Fitting a minibinder to a PPOX class F420-dependent enzyme

How can a small helical protein grip a surface that mixes oily side chains, charged groups and exposed backbone? Covering nonpolar atoms is generally favorable, but a polar group stripped of water needs a new partner. This site on a PPOX class F420-dependent enzyme from Actinomycetota, built largely of loops, poses both demands together.

Target sequence: MTLNPEVRRAFDSTALAHLATVLPDGSPHSIPLWVGTRGDHIVFLTGPQSRKARNLRRDPRVALSVAPADNPYQPVIVRGRVVEWIEGDAAWEIIDEISTKYIGQPYSREQDRVVLVVEAEHQTVGLT

Starting binder, 63 residues with three helices: SMKEVIEKLEALIQGQLRTAQRGLRKTSSEGDRAALRAAIAQYEQMIDVVKNDSQEEVEDQFF

The predicted pose of the binder on its target:
Amino acid sequence: MTLNPEVRRAFDSTALAHLATVLPDGSPHSIPLWVGTRGDHIVFLTGPQSRKARNLRRDPRVALSVAPADNPYQPVIVRGRVVEWIEGDAAWEIIDEISTKYIGQPYSREQDRVVLVVEAEHQTVGLT
Amino acid sequence: SMKEVIEKLEALIQGQLRTAQRGLRKTSSEGDRAALRAAIAQYEQMIDVVKNDSQEEVEDQFF
Repeated sequence: MTLNPEVRRAFDSTALAHLATVLPDGSPHSIPLWVGTRGDHIVFLTGPQSRKARNLRRDPRVALSVAPADNPYQPVIVRGRVVEWIEGDAAWEIIDEISTKYIGQPYSREQDRVVLVVEAEHQTVGLT
Repeated sequence: SMKEVIEKLEALIQGQLRTAQRGLRKTSSEGDRAALRAAIAQYEQMIDVVKNDSQEEVEDQFF
């Protein structure tokens, strides 16, 4: 699904996203994280054994929201699913782009990271 | 280093908190003020996690 310009702008910004995933018992889990875009996909990094990674291996469904700090009452909301897991040098290129966006420097190599690629199935911009 | 990444994450969240606080001062809409108060509370909770939780917990939540 092609990303709406407002959705792309929000996920390319320095606002944190909130990611919802599904726990083993079917209940929701939500945490803030860094995000970016790659083409018409939303991407994020995580540890391969993190709670969110374990949830997504079992159930790839996600919800993501971004509320820009200068306009927090008009959030951008995406529902979709993880469609790709990227490892190795290709992942680290994306990770460093995300890190540089948020903090102006590459990410730390102290622990392994993977990139998850999200395809949007539904997109909502604010109250409109 | 991961310590350095986390320090810059905190600085980023602190800046967003200040932006939301300024927005609250300038906004009279009841709905917008409620949204800004909720955002402020979330930023404060994130800062508490970043400052007080272990590096492993911060990584599991934010990365």

However plausible they look, all structures and binding effects here are computed, not measured. Each mutant is made from the baseline, the best design so far, and compared with it. Its edits carry forward only if it becomes the new baseline.

Problem 1. K8, in the binder's first helix, lies against target I103 and Q105. What does K8Y do?

Solution. It is predicted to diminish binding sharply. The mutant has no reliable modelled placement, so contacts cannot explain why. Perhaps a rigid ring fits poorly where a flexible lysine lay.

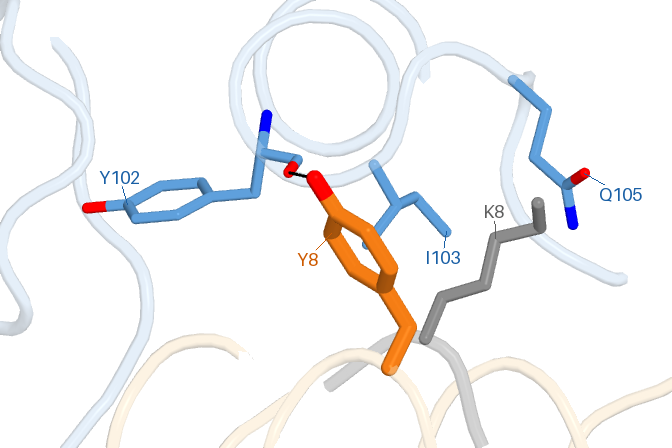
K8Y, with the old side chain in gray, the new one in orange, and target Y102, I103 and Q105 in blue. In every panel, a dashed line is a polar contact in that particular model; the description keeps to bonds found in a majority of the models.

Problem 2. Binder Q16, in the first helix, hydrogen-bonds to the backbone of target T14 and touches target A69. How does Q16H fare?

Solution. The mutant is a far better predicted binder and becomes the baseline. Histidine keeps both interactions and also rests against T14. Elsewhere, binder A39 meets target P72, and binder F62 forms a backbone hydrogen bond with target W34. The compact ring probably adds packing while still satisfying the loop's backbone.

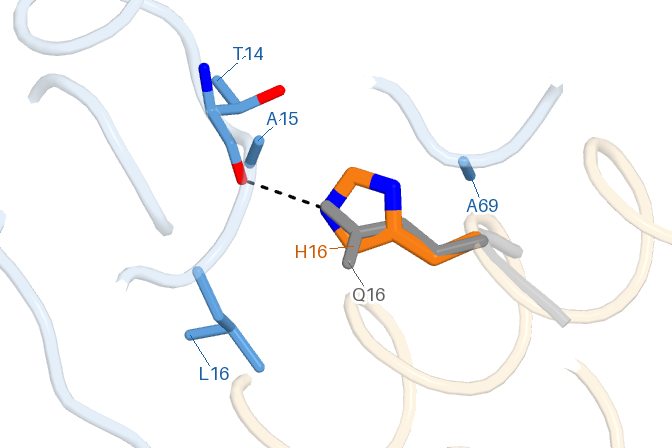
Q16H beside target T14, A15, L16 and A69.

Problem 3. Binder H16 engages target T14 and A69, while L36, in the binder's second helix, touches target D70 and P72. What follows from H16W with L36M?

Solution. The pair is expected to hurt badly, and no dependable bound arrangement emerges. Tryptophan may be too large for histidine's niche, although the methionine could share the blame.

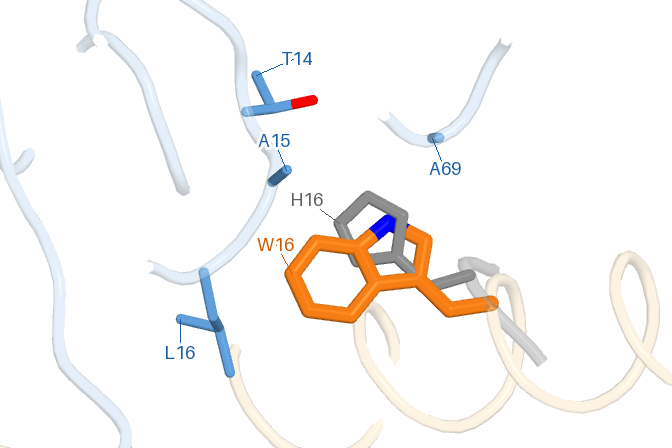
H16W beside target T14, A15, L16 and A69.

Problem 4. F62, in the binder's third helix, rests on target P32 and pairs its backbone with that of target W34. What is the effect of F62K?

Solution. This mutant is predicted to bind far more weakly, and its position on the target is uncertain. A likely cause is that lysine brings charge to a nonpolar patch that the ring covered.

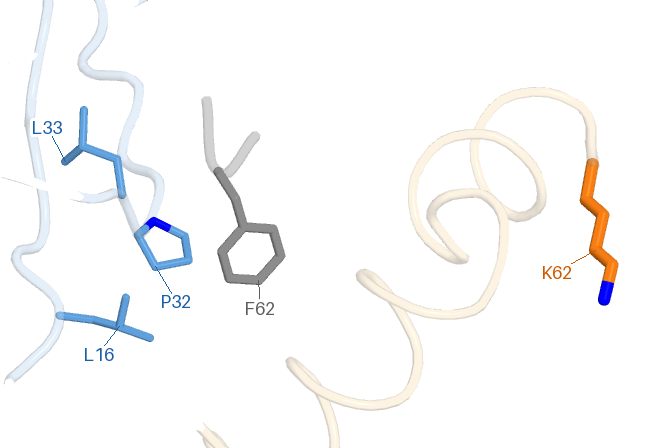
F62K, laid onto the baseline's pose, with target L16, P32 and L33.

Problem 5. Binder L12, in the first helix, touches target Y102. Binder D60, in the third, makes backbone-mediated hydrogen bonds with target R51 and K52. How do L12Q and D60L fare together?

Solution. They are predicted to diminish binding greatly, leaving no trustworthy model of the complex. Either edit could be responsible, since one makes a nonpolar contact polar and the other removes a hydrogen-bonding side chain.

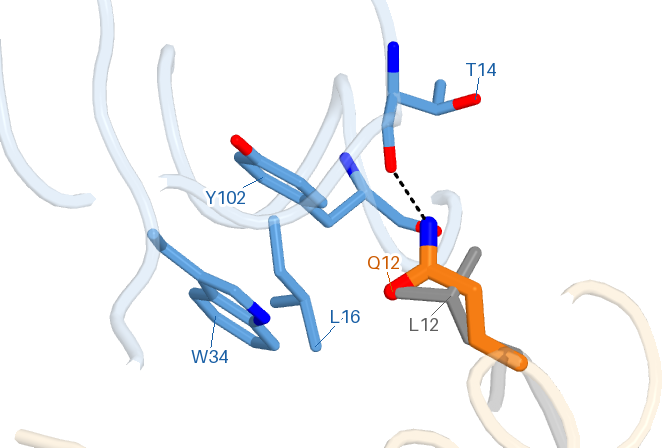
L12Q among target T14, L16, W34 and Y102.

Problem 6. Binder D32, in the second helix, contacts target Y73, and binder Q61, in the third, contacts target I31. What comes of D32K with Q61F?

Solution. Predicted binding is about the same, so neither edit is kept. The lysine still meets Y73, and the phenylalanine reaches target P32 as well as I31. However, binder D60 and F62 lose their hydrogen bonds to the target, which may cancel the extra packing.

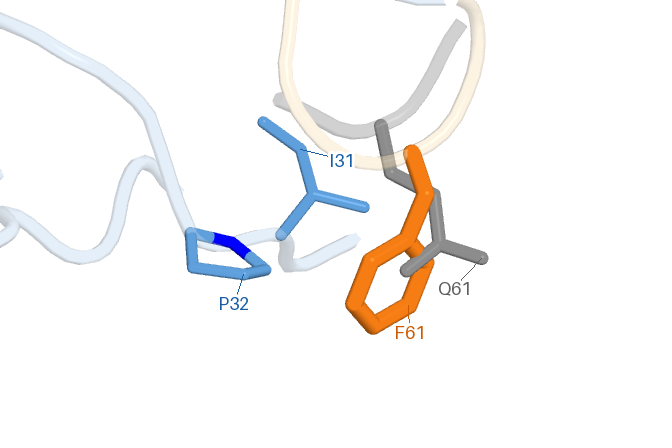
Q61F with target I31 and P32.

Problem 7. Binder K8 lies along target I103 and Q105, now hydrogen-bonding to the latter. Binder T19, in the same helix, touches target A69 and D70. What do K8I and T19V do?

Solution. The result is a much poorer predicted binder that cannot be placed with confidence. Isoleucine cannot supply lysine's side-chain hydrogen bond, and K8Y already suggests a sensitive position, but the effect of T19V is not separated out.

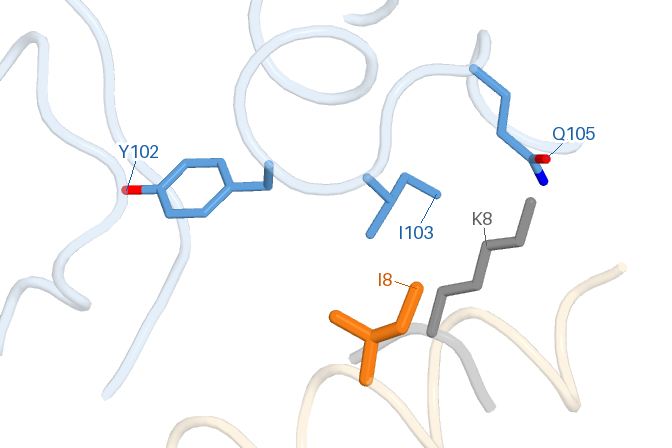
K8I near target Y102, I103 and Q105.

Problem 8. Binder L36 sits against target D70 and P72, and binder D60 bonds with target R51 and K52. What happens with L36F and D60E?

Solution. The mutant is predicted to bind more tightly, and both edits join the baseline. Each keeps the old contacts, with phenylalanine adding target Y73 and glutamate adding target S50. Binder Q61 leaves target I31, and binder F62 loses its bond to target W34. Greater reach with similar chemistry plausibly outweighs these losses, though neither edit can be credited alone.

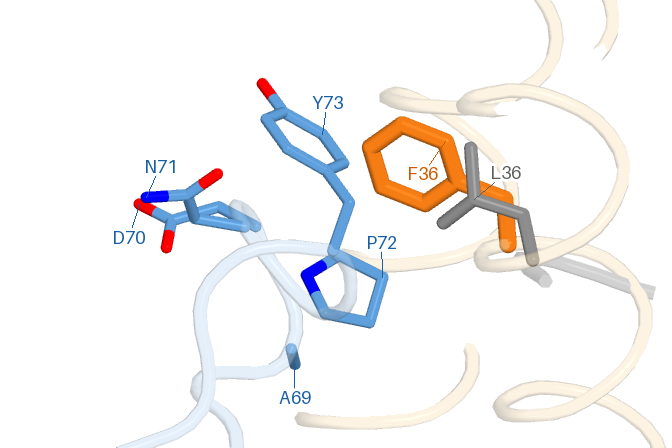
L36F against the target loop from A69 to Y73.

Problem 9. Binder V5, in the first helix, nestles against target I103 and Y107, while binder F36 covers target D70, P72 and Y73. How does V5L with F36S compare?

Solution. This combination is expected to hurt greatly. Leucine adds target S108, but serine only grazes P72. Among other losses, binder M2 gives up its backbone bond to S108, and binder A35 parts from P72. Uncovering the loop is a plausible cause, though the larger leucine may also displace its neighbors.

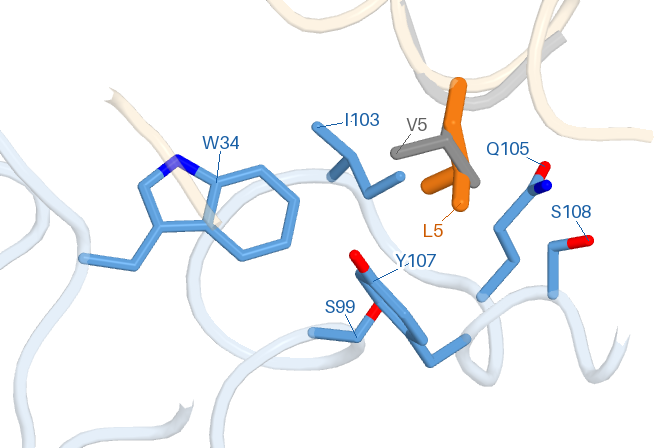
V5L near target W34, I103, Y107 and S108.

Problem 10. Binder L12 leans on target Y102. What does L12H do?

Solution. It is predicted to diminish binding. Histidine retains Y102, touches target T14 and bonds to its backbone, while binder F63 gains a backbone bond with target G47. Yet binder H16 loses its packing against T14. The histidines may compete, or the new bonds may not repay the cost of burying a polar ring.

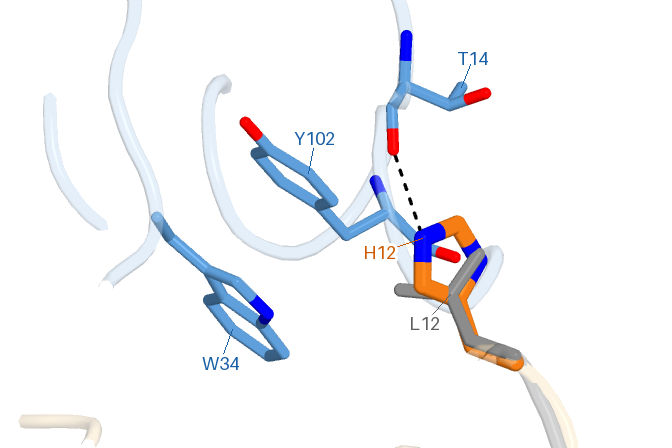
L12H with target T14, W34 and Y102.

Problem 11. Binder F36 spans target D70, P72 and Y73. What is the effect of F36R?

Solution. The mutant is predicted to bind more weakly. Arginine keeps only P72 and forms no salt bridge with D70. Binder A35 also loses P72, although binder Q61 and F62 recover their earlier contacts. This loop seems to prefer a broad nonpolar face to an opposite charge.

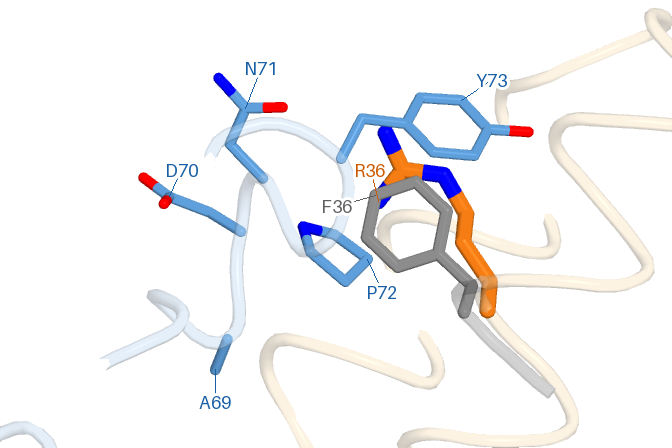
F36R beside target D70, P72 and Y73.

Problem 12. In the binder's first helix, I13 touches target L16, and A20 just brushes target A69. What follows from I13L with A20S?

Solution. Predicted binding hardly changes, and the baseline stands. Leucine keeps the L16 contact, and serine bonds to the backbone of A69. Target L16 also gains binder F62 as a neighbor while losing binder M46. The new hydrogen bond may merely replace one made with water.

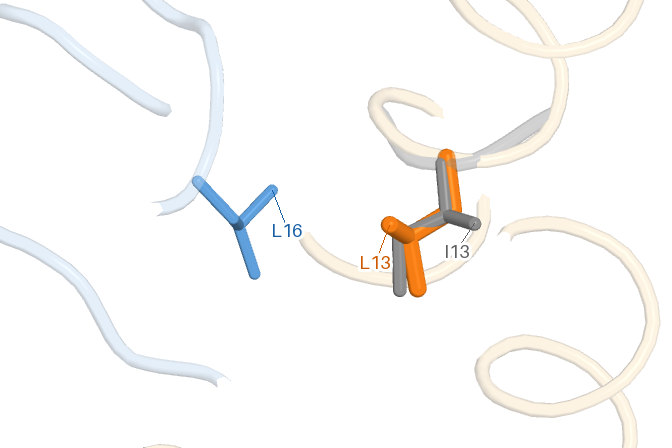
I13L next to target L16.

Problem 13. Binder D32 touches target Y73, and binder E59, in the third helix, forms a salt bridge with target R113. How do D32K and E59Q fare?

Solution. Together they are predicted to boost binding, and both carry forward. Lysine keeps Y73, and glutamine hydrogen-bonds to R113. Binder Q61 regains target I31, and binder F62 its bond with target W34. Meanwhile, binder F63 loses backbone bonds to target T46 and K52, and binder M2 loses packing against target E110. These mixed changes do not explain the gain. D32K also appeared in a neutral pair, but neither mutant isolates it.

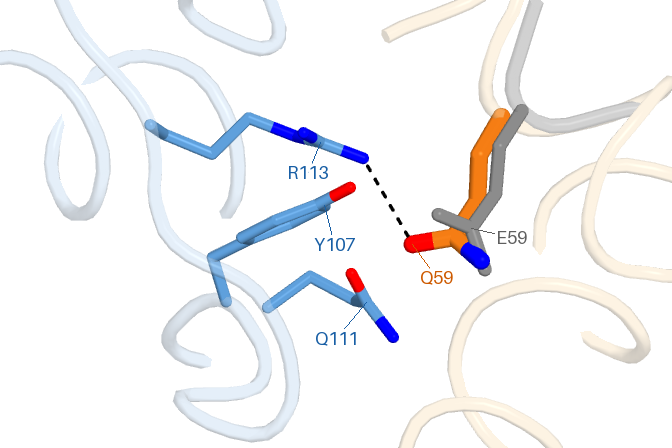
E59Q with target Y107, Q111 and R113.

Problem 14. Binder T19 rests against target A69 and D70. What does T19E do?

Solution. It is expected to make little difference and is not kept. Glutamate preserves both contacts while bringing its negative charge near that of D70. Surrounding water may soften the repulsion.

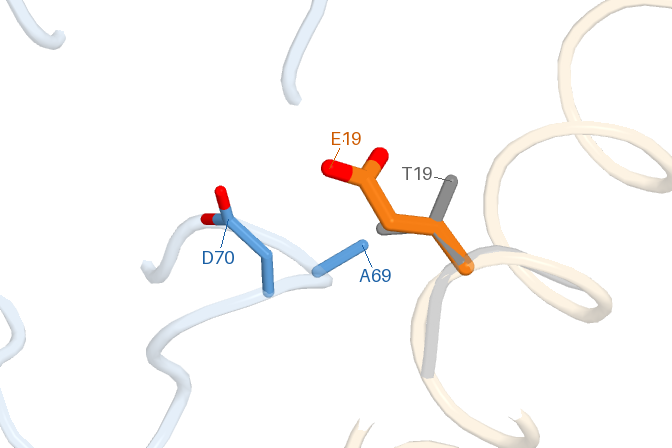
T19E beside target A69 and D70.

Problem 15. Binder L12 still contacts target Y102. How does L12F compare?

Solution. The mutant is a far poorer predicted binder, even though the ring reaches target T14 and L16 as well as Y102. The added contacts may reflect crowding in a space better suited to leucine.

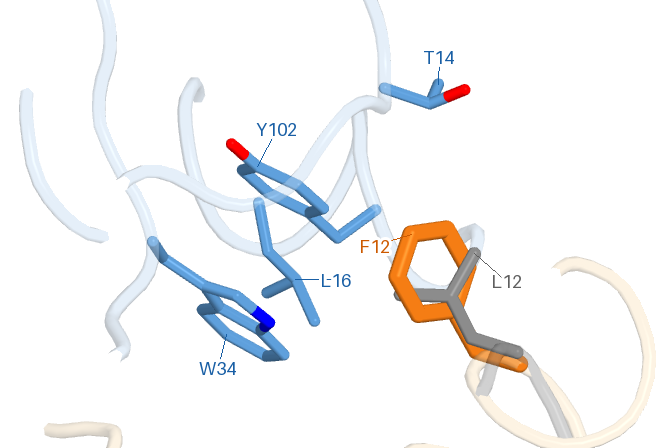
L12F among target T14, L16, W34 and Y102.

Problem 16. Binder L12 meets target Y102, while binder Q61 touches target I31 and has a backbone hydrogen bond to target K52. What comes of L12Q with Q61D?

Solution. The pair is expected to hurt. Glutamine abandons Y102 for a bond to the backbone of target T14, and aspartate keeps I31 but loses the K52 bond. Lost leucine packing would fit the other edits at position 12, though Q61D may contribute.

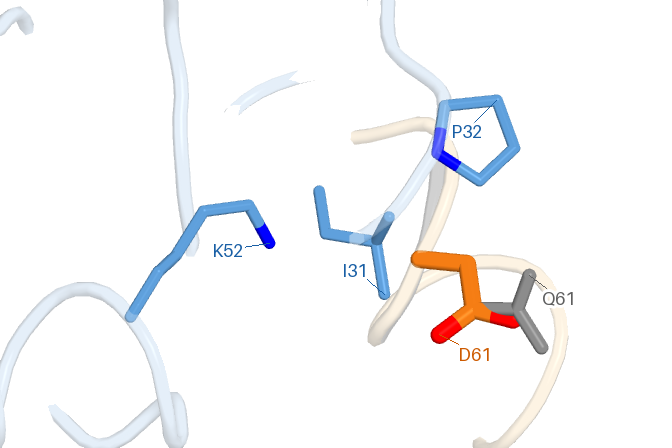
Q61D with target I31, P32 and K52.

The best design is the mutant from Problem 13, which carries Q16H, D32K, L36F, E59Q and D60E. It has a confidently modelled interface and is predicted to bind far more tightly than the start.

Final sequence: SMKEVIEKLEALIQGHLRTAQRGLRKTSSEGKRAAFRAAIAQYEQMIDVVKNDSQEEVQEQFF

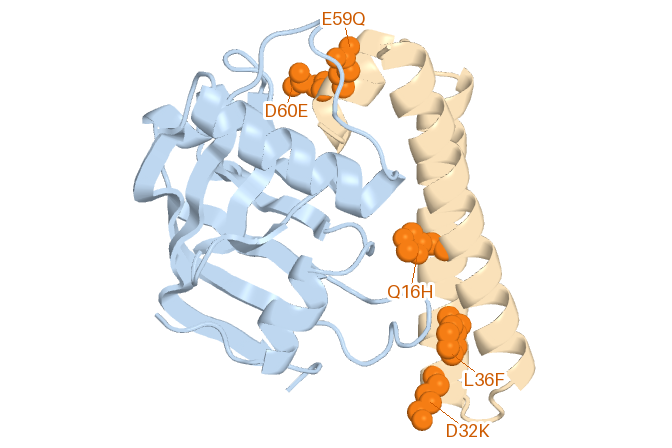
The final complex, with the target in pale blue, the binder in pale orange and side chains that differ from the start as orange spheres.

In the binder's first helix, the predictions favor a flexible lysine at position 8 beside target I103 and Q105, a leucine at 12 against target Y102, and a compact, hydrogen-bonding histidine at 16 by target T14. Further along, they favor phenylalanine at 36 over target P72 and Y73, and at 62 over target L16 and P32. Polar side chains at 59 and 60 suit target R113 and the S50 to K52 stretch, though the evidence for binder Q59, E60 and K32 comes only from paired edits.

The predictions argue against tyrosine at binder position 8, polar or aromatic replacements at 12, and positive charge in place of the rings at 36 and 62. Less certainly, they disfavor a bulky ring at 16. Across this site, suitable size and chemistry appear to matter more than added contacts.